Target, the [ribosomal protein bS18]-alanine N-acetyltransferase from Faecalicoccus: MTFVLMEEKDLDLVCELEGQCFKNPWDHKQCLYELRENPFSQGILLKEEEQIVGYAFLWITFELAQLARIGIDPKFRQKGYGTILMKHLIEIAQRQGCDVFTLEVRESNQQARALYESSGLIEINRSKQYYPDGEDAIVYSMGI

Starting design, a minibinder of 63 residues: MRRRYTPEEAREILERMIEKLREAHGGDLEEAEELAEEILAQGEVDVADIALFLRRLPEIVYD

Predicted starting complex, target first:
């Protein structure tokens, strides 16, 4: 398995995965913004041989890392790939001099929350009605 | 660990972020600067507040 920087040529597949992973997926315009216009963002692909297994968008602002988005192809879930990708993202942040890694997640997303907690993140806040449908977000963070 | 920032630390972080956005886009970032001042006016600033700034960027910078 390998980690590869996401490029614009990958976005059709990433958007397909977005639709498979999220009720409210990022569209192509949002993903293109991340790669082309967001100076803090990098996209990372997890590949098994030549197949994209997962992806992430990671935001780094000098000392702060924020996981903006993470997705694992449903066909590859429950095989440890989420943990592997999280570990890699945290290592990227550490190498770039960050001392905090943070994210937001739907309160109801039990699987993602379990992944983040097992990766060492702890709940530090809740943002009421954060999502468009009114669901709260849980804010997780860890020192790195 | 919950990261909290002094007012000076928070201002420095937000100003550096806006400077990087100016380098990348070159345009008028008045709305980003206003959002930064709103965050700073809260008093105590933590990592969640800085994260909100980054989440609002597509609405402010992209279009």
């Amino acid at each position: 398995m390998t980690f590869v920087l996401m490029e614009e040529k990958d976005l059709d597949l990433v958007c397909e995965l977005e639709g498979q992973c999220f009720k409210n997926p990022w569209d192509h315009k949002q993903c293109l913004y991340e790669l082309r216009e967001n100076p803090f963002s990098q996209g990372i692909l997890l590949k098994e041989e030549e197949q994209i297994v997962g992806y992430a968008f990671l935001w780094i602002t000098f000392e702060l890392a924020q996981l903006a988005r993470i997705g694992i192809d449903p066909k590859f879930r429950q095989k440890g790939y989420g943990t592997i990708l999280m570990k890699h993202l945290i290592e990227i942040a550490q190498r770039q001099g960050c001392d905090v890694f943070t994210l937001e997640v739907r309160e109801s997303n039990q699987q993602a929350r379990a992944l983040y907690e097992s990766s060492g993140l702890i709940e530090i806040n809740r943002s009421k009605q954060y999502y468009p449908d009114g669901e709260d977000a849980i804010v997780y963070s860890m020192g790195i | 660990m919950r990261r909290r920032y002094t007012p000076e630390e928070a201002r420095e972080i937000l100003e550096r972020m806006i400077e990087k956005l100016r380098e990348a886009h070159g345009g008028d970032l008045e709305e980003a600067e206003e959002l930064a001042e709103e965050i700073l006016a809260q008093g105590e600033v933590d990592v969640a507040d800085i994260a909100l700034f980054l989440r609002r960027l597509p609405e402010i910078v992209y279009d």

The site spans a target helix carrying Y33, loops carrying P39, F40 and F62, and strands carrying W59, V100, E104 and I124. Binder helix 1 lies against the loops, helix 3 runs across the strands toward target Y33, and the binder's N-terminal loop sits beside target V100 and I124.

All structures and binding effects described here are predicted by computation, and none is measured. Each design is built on and compared with the template, the best design up to that point.

## Design 1: position 1

Replacing M with F at position 1, in the N-terminal loop, ranks better than the start. The methionine only grazes target I122 and S141, whereas the phenylalanine rests against target V100, M142 and G143 and makes a backbone hydrogen bond to S141. The ring probably helps seat the chain end on this largely nonpolar patch. This design becomes the template.

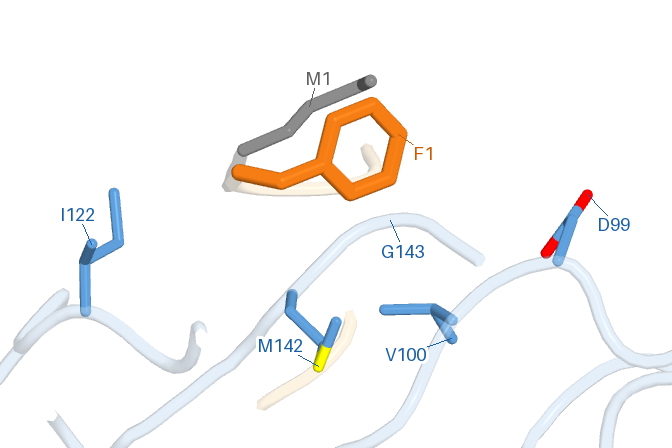
M to F at position 1 beside target V100, M142 and G143, with the old side chain gray, the new one orange and target residues blue. The close-ups each come from a single predicted structure, whose polar contacts are dashed; the description keeps to bonds found in a majority of the models.

## Design 2: positions 3 and 54

With R to F at position 3 and L to T at position 54, the modelled interface deteriorates, and neither is kept. In the binder's loop, F3 trades a salt bridge with target D99 for contact with target V100, I124, S141 and M142, while its neighbours lose hydrogen bonds. On helix 3, the smaller, polar T54 keeps target W59 but loses F40 and T61. Either replacement could be responsible.

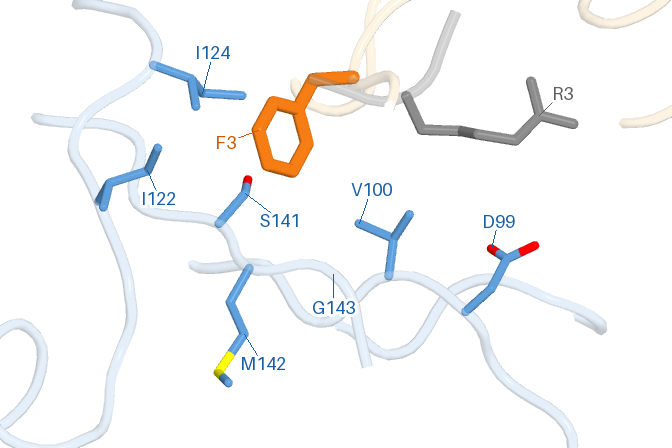
R to F at position 3, with target D99, V100, I124 and M142.

## Design 3: positions 2, 54 and 55

This design combines R to M at position 2, L to V at position 54 and R to S at position 55. It ranks worse and is dropped. Binder R55 lies against target W59, forms a salt bridge with E104, and hydrogen bonds to Y130 and the A68 backbone. The short serine manages only hydrogen bonds to target Q66 and E104. Binder V54 also loses target F40, and binder M2 lacks the hydrogen bond to target I124, so the cost may be shared.

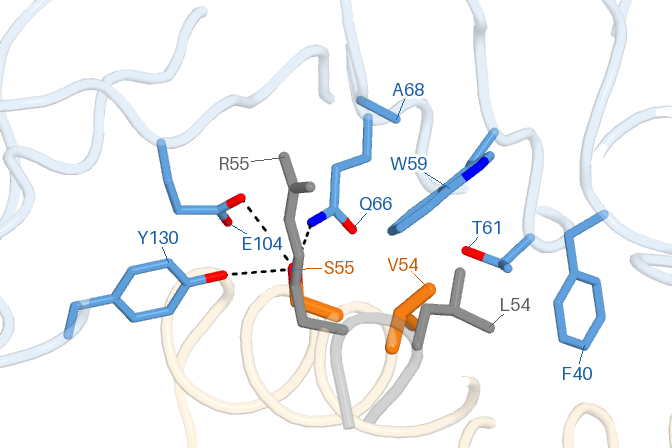
R to S at position 55 and L to V at position 54, with target F40, W59, Q66 and E104.

## Design 4: position 16

On helix 1, R to I at position 16 is predicted to be harmful, so the template stays. The arginine leans on target F62 and pairs with target E63, while isoleucine finds no lasting contact. It seems to lack both the reach and the positive charge that suit this loop.

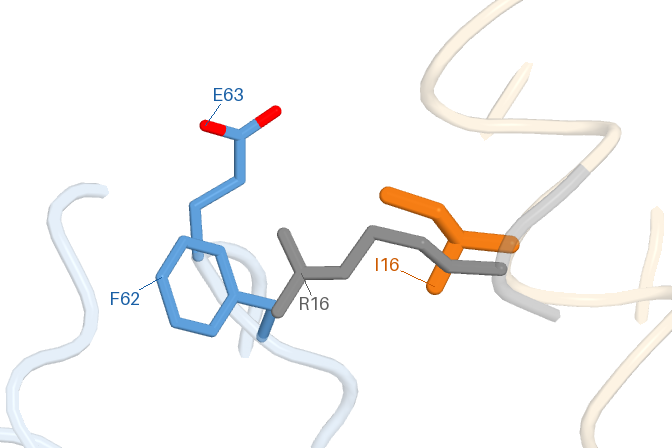
R to I at position 16, with target F62 and E63.

## Design 5: positions 2, 17 and 55

Together, R to L at position 2, M to L at position 17 and R to Y at position 55 rank far worse and are discarded. Binder L17 keeps the methionine's partners, and L2 touches target I124 without the hydrogen bond. Binder Y55 retains target W59 but none of the arginine's polar bonds. That lost network is a plausible cause, though this design does not isolate it.

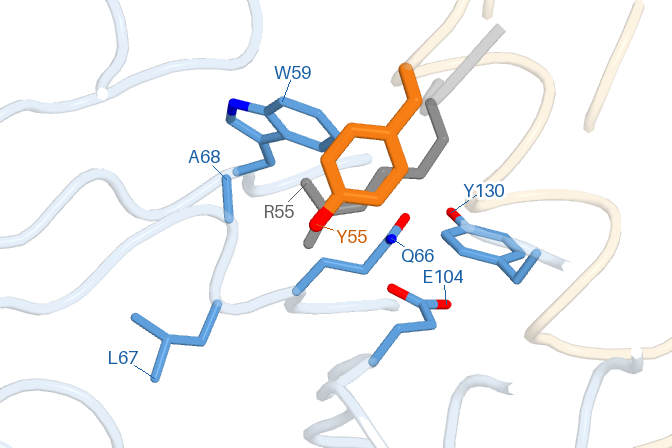
R to Y at position 55, with target W59, A68, E104 and Y130.

## Design 6: position 55

Made alone, R to E at position 55 ranks worse, and the arginine stays. The glutamate still touches target W59 and hydrogen bonds to Y130, but it loses target A68 and puts a negative charge beside target E104. A salt bridge thus becomes a likely repulsion. Serine and tyrosine also lack the positive charge, which fits a preference for arginine here.

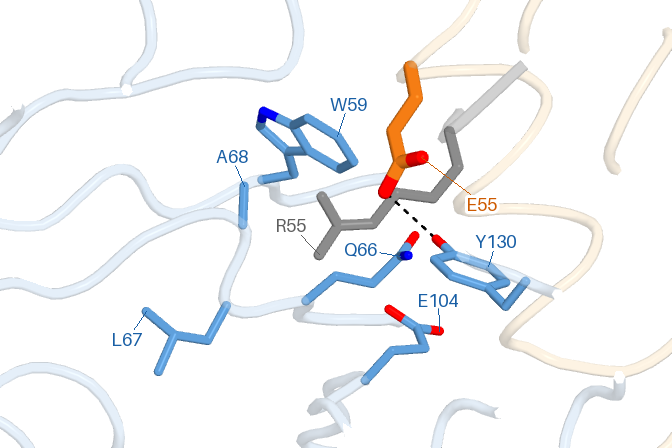
R to E at position 55, with target W59, E104 and Y130.

## Design 7: position 62

Near the end of helix 3, Y to M at position 62 is predicted to be harmless, ranking about level with the template, and is not adopted. The tyrosine contacts target Y33, and the methionine lies along target K29, Q30 and Y33. An aromatic ring appears unnecessary at this position.

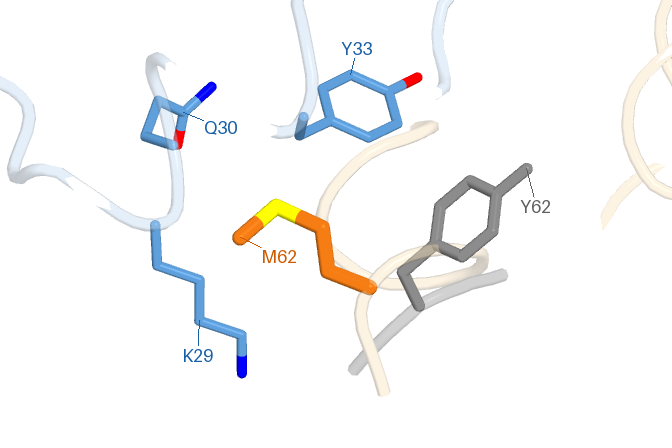
Y to M at position 62, with target K29, Q30 and Y33.

## Design 8: position 2

The modelled interface improves with R to G at position 2, which enters the template. The arginine's hydrogen bond to the backbone of target I124 disappears, and glycine hardly reaches that residue. Binder F1 and V47 also lose target V100, and binder R55 loses its bond to target A68. The contacts do not explain the gain, though glycine may let the loop settle with less strain.

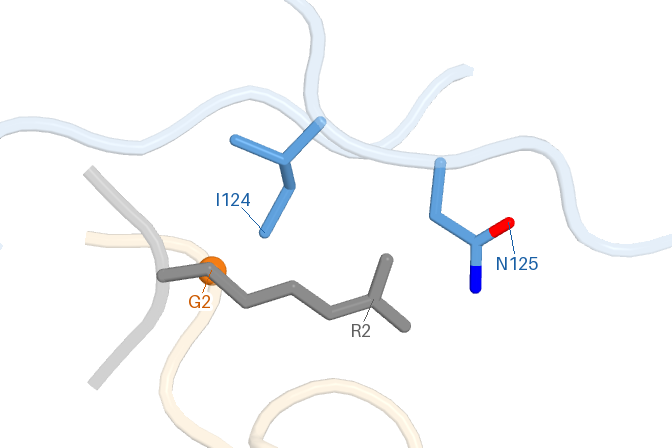
R to G at position 2, with target I124 and N125.

## Design 9: position 20

The replacement K to E at position 20, on helix 1, ranks far worse and is left out. Both side chains lie against target P39 and F40, so packing offers no clear explanation. Charge reversal is the likelier cause, since helix 1 faces a surface that includes the acidic target residues E37 and E63.

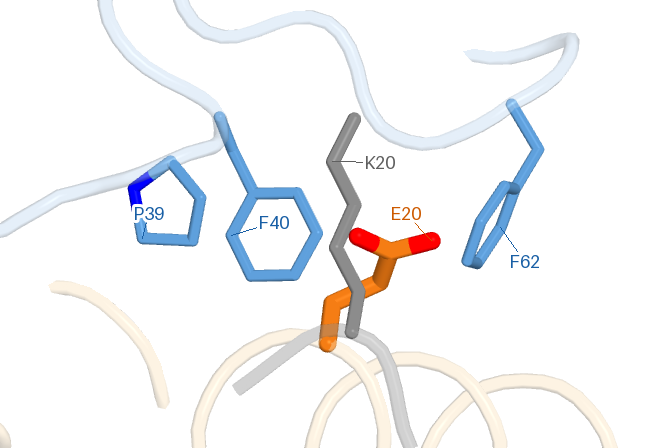
K to E at position 20, with target P39, F40 and F62.

## Design 10: positions 1 and 16

Pairing F to M at position 1 with R to V at position 16 ranks far worse, and the template is unchanged. The binder cannot be placed reliably on the target, so there are no new contacts to read. Valine presumably forfeits the salt bridge with target E63, as isoleucine does, while methionine undoes the replacement from design 1. Their shares cannot be separated.

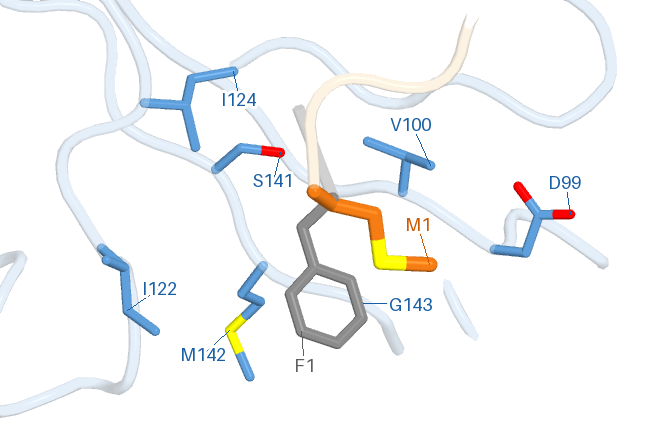
F to M at position 1, with target V100, S141, M142 and G143.

## Design 11: positions 1, 13 and 58

This design combines F to V at position 1, I to M at position 13 and P to I at position 58. It ranks better, and all three carry forward. Binder P58 touches only target Y33, whereas I58 fits among the rings of target Y33, F40 and W59. Removing a proline may also steady helix 3. Binder V1 gives up the phenylalanine's contacts and M13 has no stable partner, while binder R3 gains a salt bridge with target D99 and binder H25 a hydrogen bond to target Y33. Position 58 offers the most visible explanation, but is not tested alone here.

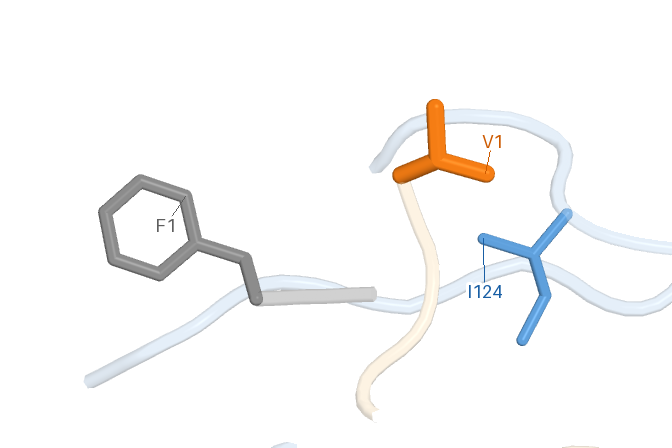
F to V at position 1 beside target I124, with the old binder laid onto the new pose.

## Design 12: positions 2 and 62

G to N at position 2 and Y to R at position 62 are jointly predicted to be helpful, and both join the template. Binder N2 restores close contact with target I124. Binder R62 keeps target Q30 and Y33 but leaves K29. Elsewhere, binder R3 picks up target V100, and binder M17 regains target F40. The benefit could come from either end of the chain.

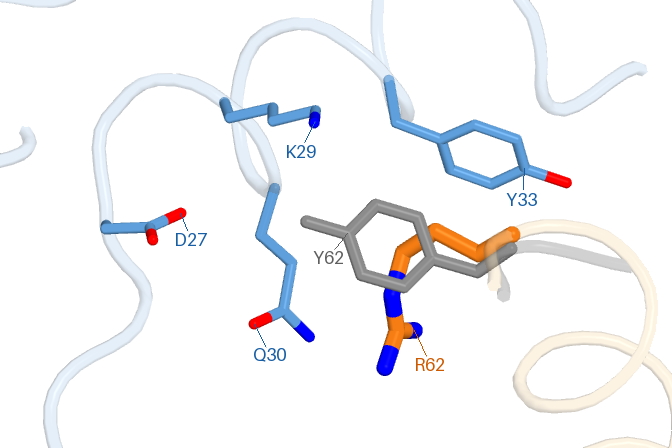
Y to R at position 62, with target D27, K29, Q30 and Y33.

## Design 13: position 58

With I to K at position 58, the modelled interface deteriorates sharply, so isoleucine stays. The lysine keeps target Y33 and W59 and gains a salt bridge with E34, but loses F40. Binder H25 also loses its hold on target Y33. The new ion pair probably cannot repay the cost of taking a charge out of water and placing it among aromatic rings.

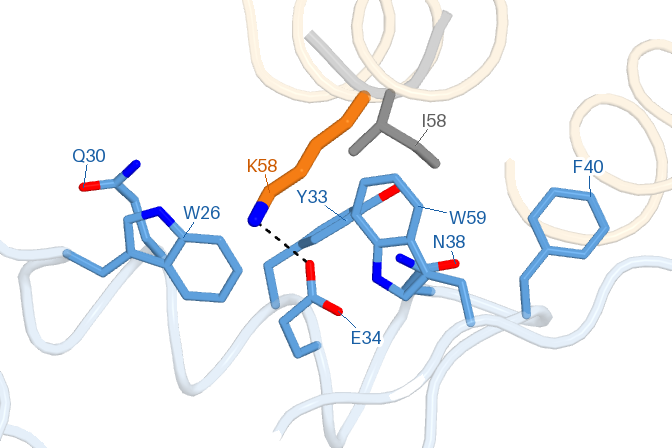
I to K at position 58, with target Y33, E34, F40 and W59.

## Design 14: position 48

On helix 3, A to L at position 48 ranks worse and is not kept. The leucine meets the same target residues as alanine, N125 and V139, while binder L52 and R55 lose packing against target E104. The extra bulk finds no new partner and may nudge the helix out of place.

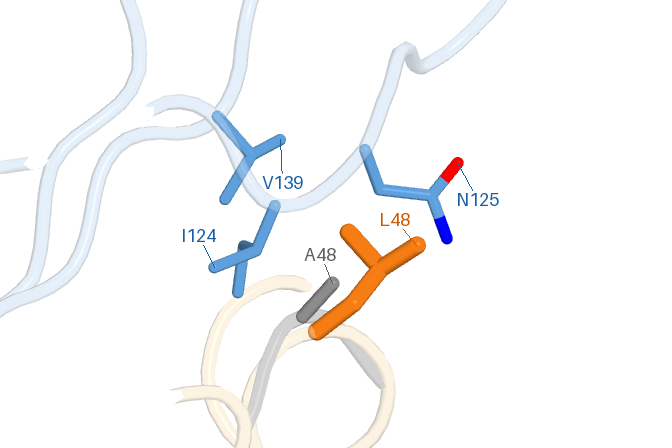
A to L at position 48, with target I124, N125 and V139.

## Design 15: positions 2, 17 and 58

The combination of N to I at position 2, M to V at position 17 and I to R at position 58 is predicted to be harmful and is set aside. Binder I2 still touches target I124, but binder V17 loses target T61. Binder R58 contacts target W26 and W59 and pairs with E34, leaving Y33 and F40. This echoes the lysine result, although the other replacements may contribute.

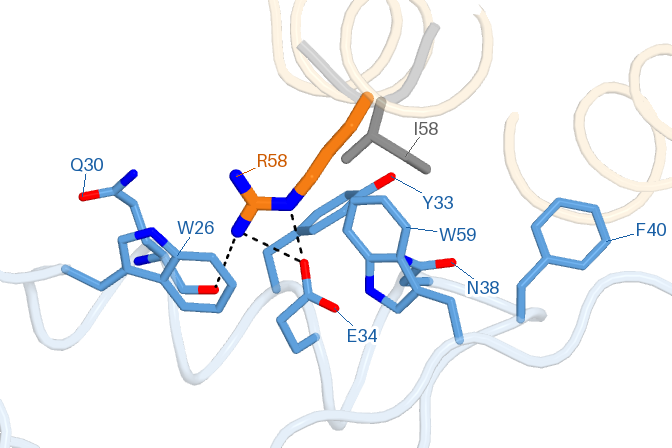
I to R at position 58, with target W26, Y33, E34, F40 and W59.

## Design 16: position 17

The ranking barely moves with M to N at position 17, and the template keeps methionine. Both side chains contact target F40 and T61, which suggests that this spot on helix 1 tolerates a smaller, polar residue.

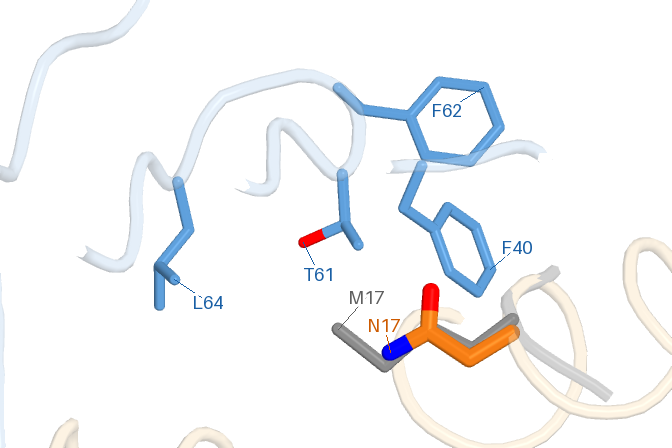
M to N at position 17, with target F40 and T61.

## Design 17: positions 1 and 58

V to F at position 1 with I to V at position 58 ranks about the same as the template, which stands. Binder F1 recovers its backbone hydrogen bond to target S141 and its contact with target G143. The shorter V58 holds target Y33 and W59 but loses F40. A gain and a loss may cancel, or both effects may be small.

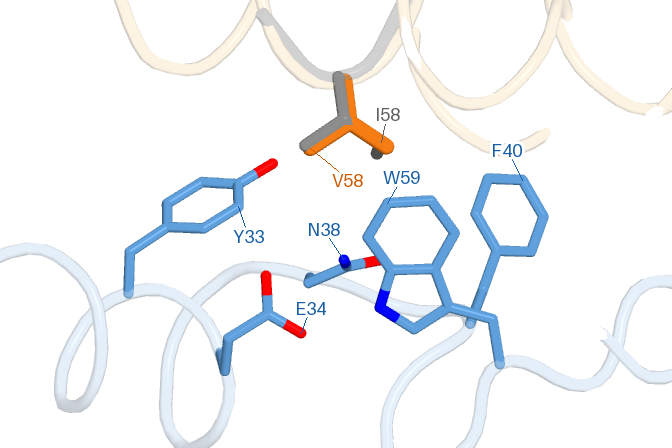
I to V at position 58, with target Y33, F40 and W59.

## The final design and what the predictions favor

Design 12 is the best overall: VNRRYTPEEAREMLERMIEKLREAHGGDLEEAEELAEEILAQGEVDVADIALFLRRLIEIVRD

It ranks far better than the start, and its interface is predicted with confidence. Its net replacements are M to V at position 1, R to N at position 2, I to M at position 13, P to I at position 58 and Y to R at position 62.

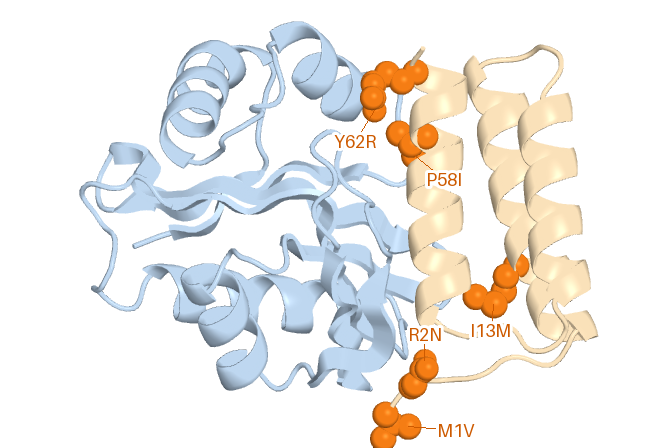
The final complex, with the target pale blue, the binder pale orange and side chains that differ from the start as orange spheres.

On binder helix 3, the predictions favor arginine at position 55, long enough to lie against target W59 and pair with E104. Around it they favor aliphatic side chains facing the target's aromatic cluster of Y33, F40 and W59: isoleucine at 58 and, on the evidence of combined replacements only, leucine at 54. Position 48 is best left small.

On binder helix 1, they favor long, positive side chains, with R16 against target F62 and E63, and K20 over target P39 and F40. Binder positions 1, 2, 17 and 62 accept more varied chemistry.

The replacements predicted to be worth avoiding are acidic residues at binder positions 20 and 55, short branched ones at 16, extra bulk at 48, and a positive charge at 58, even when it gains a salt bridge.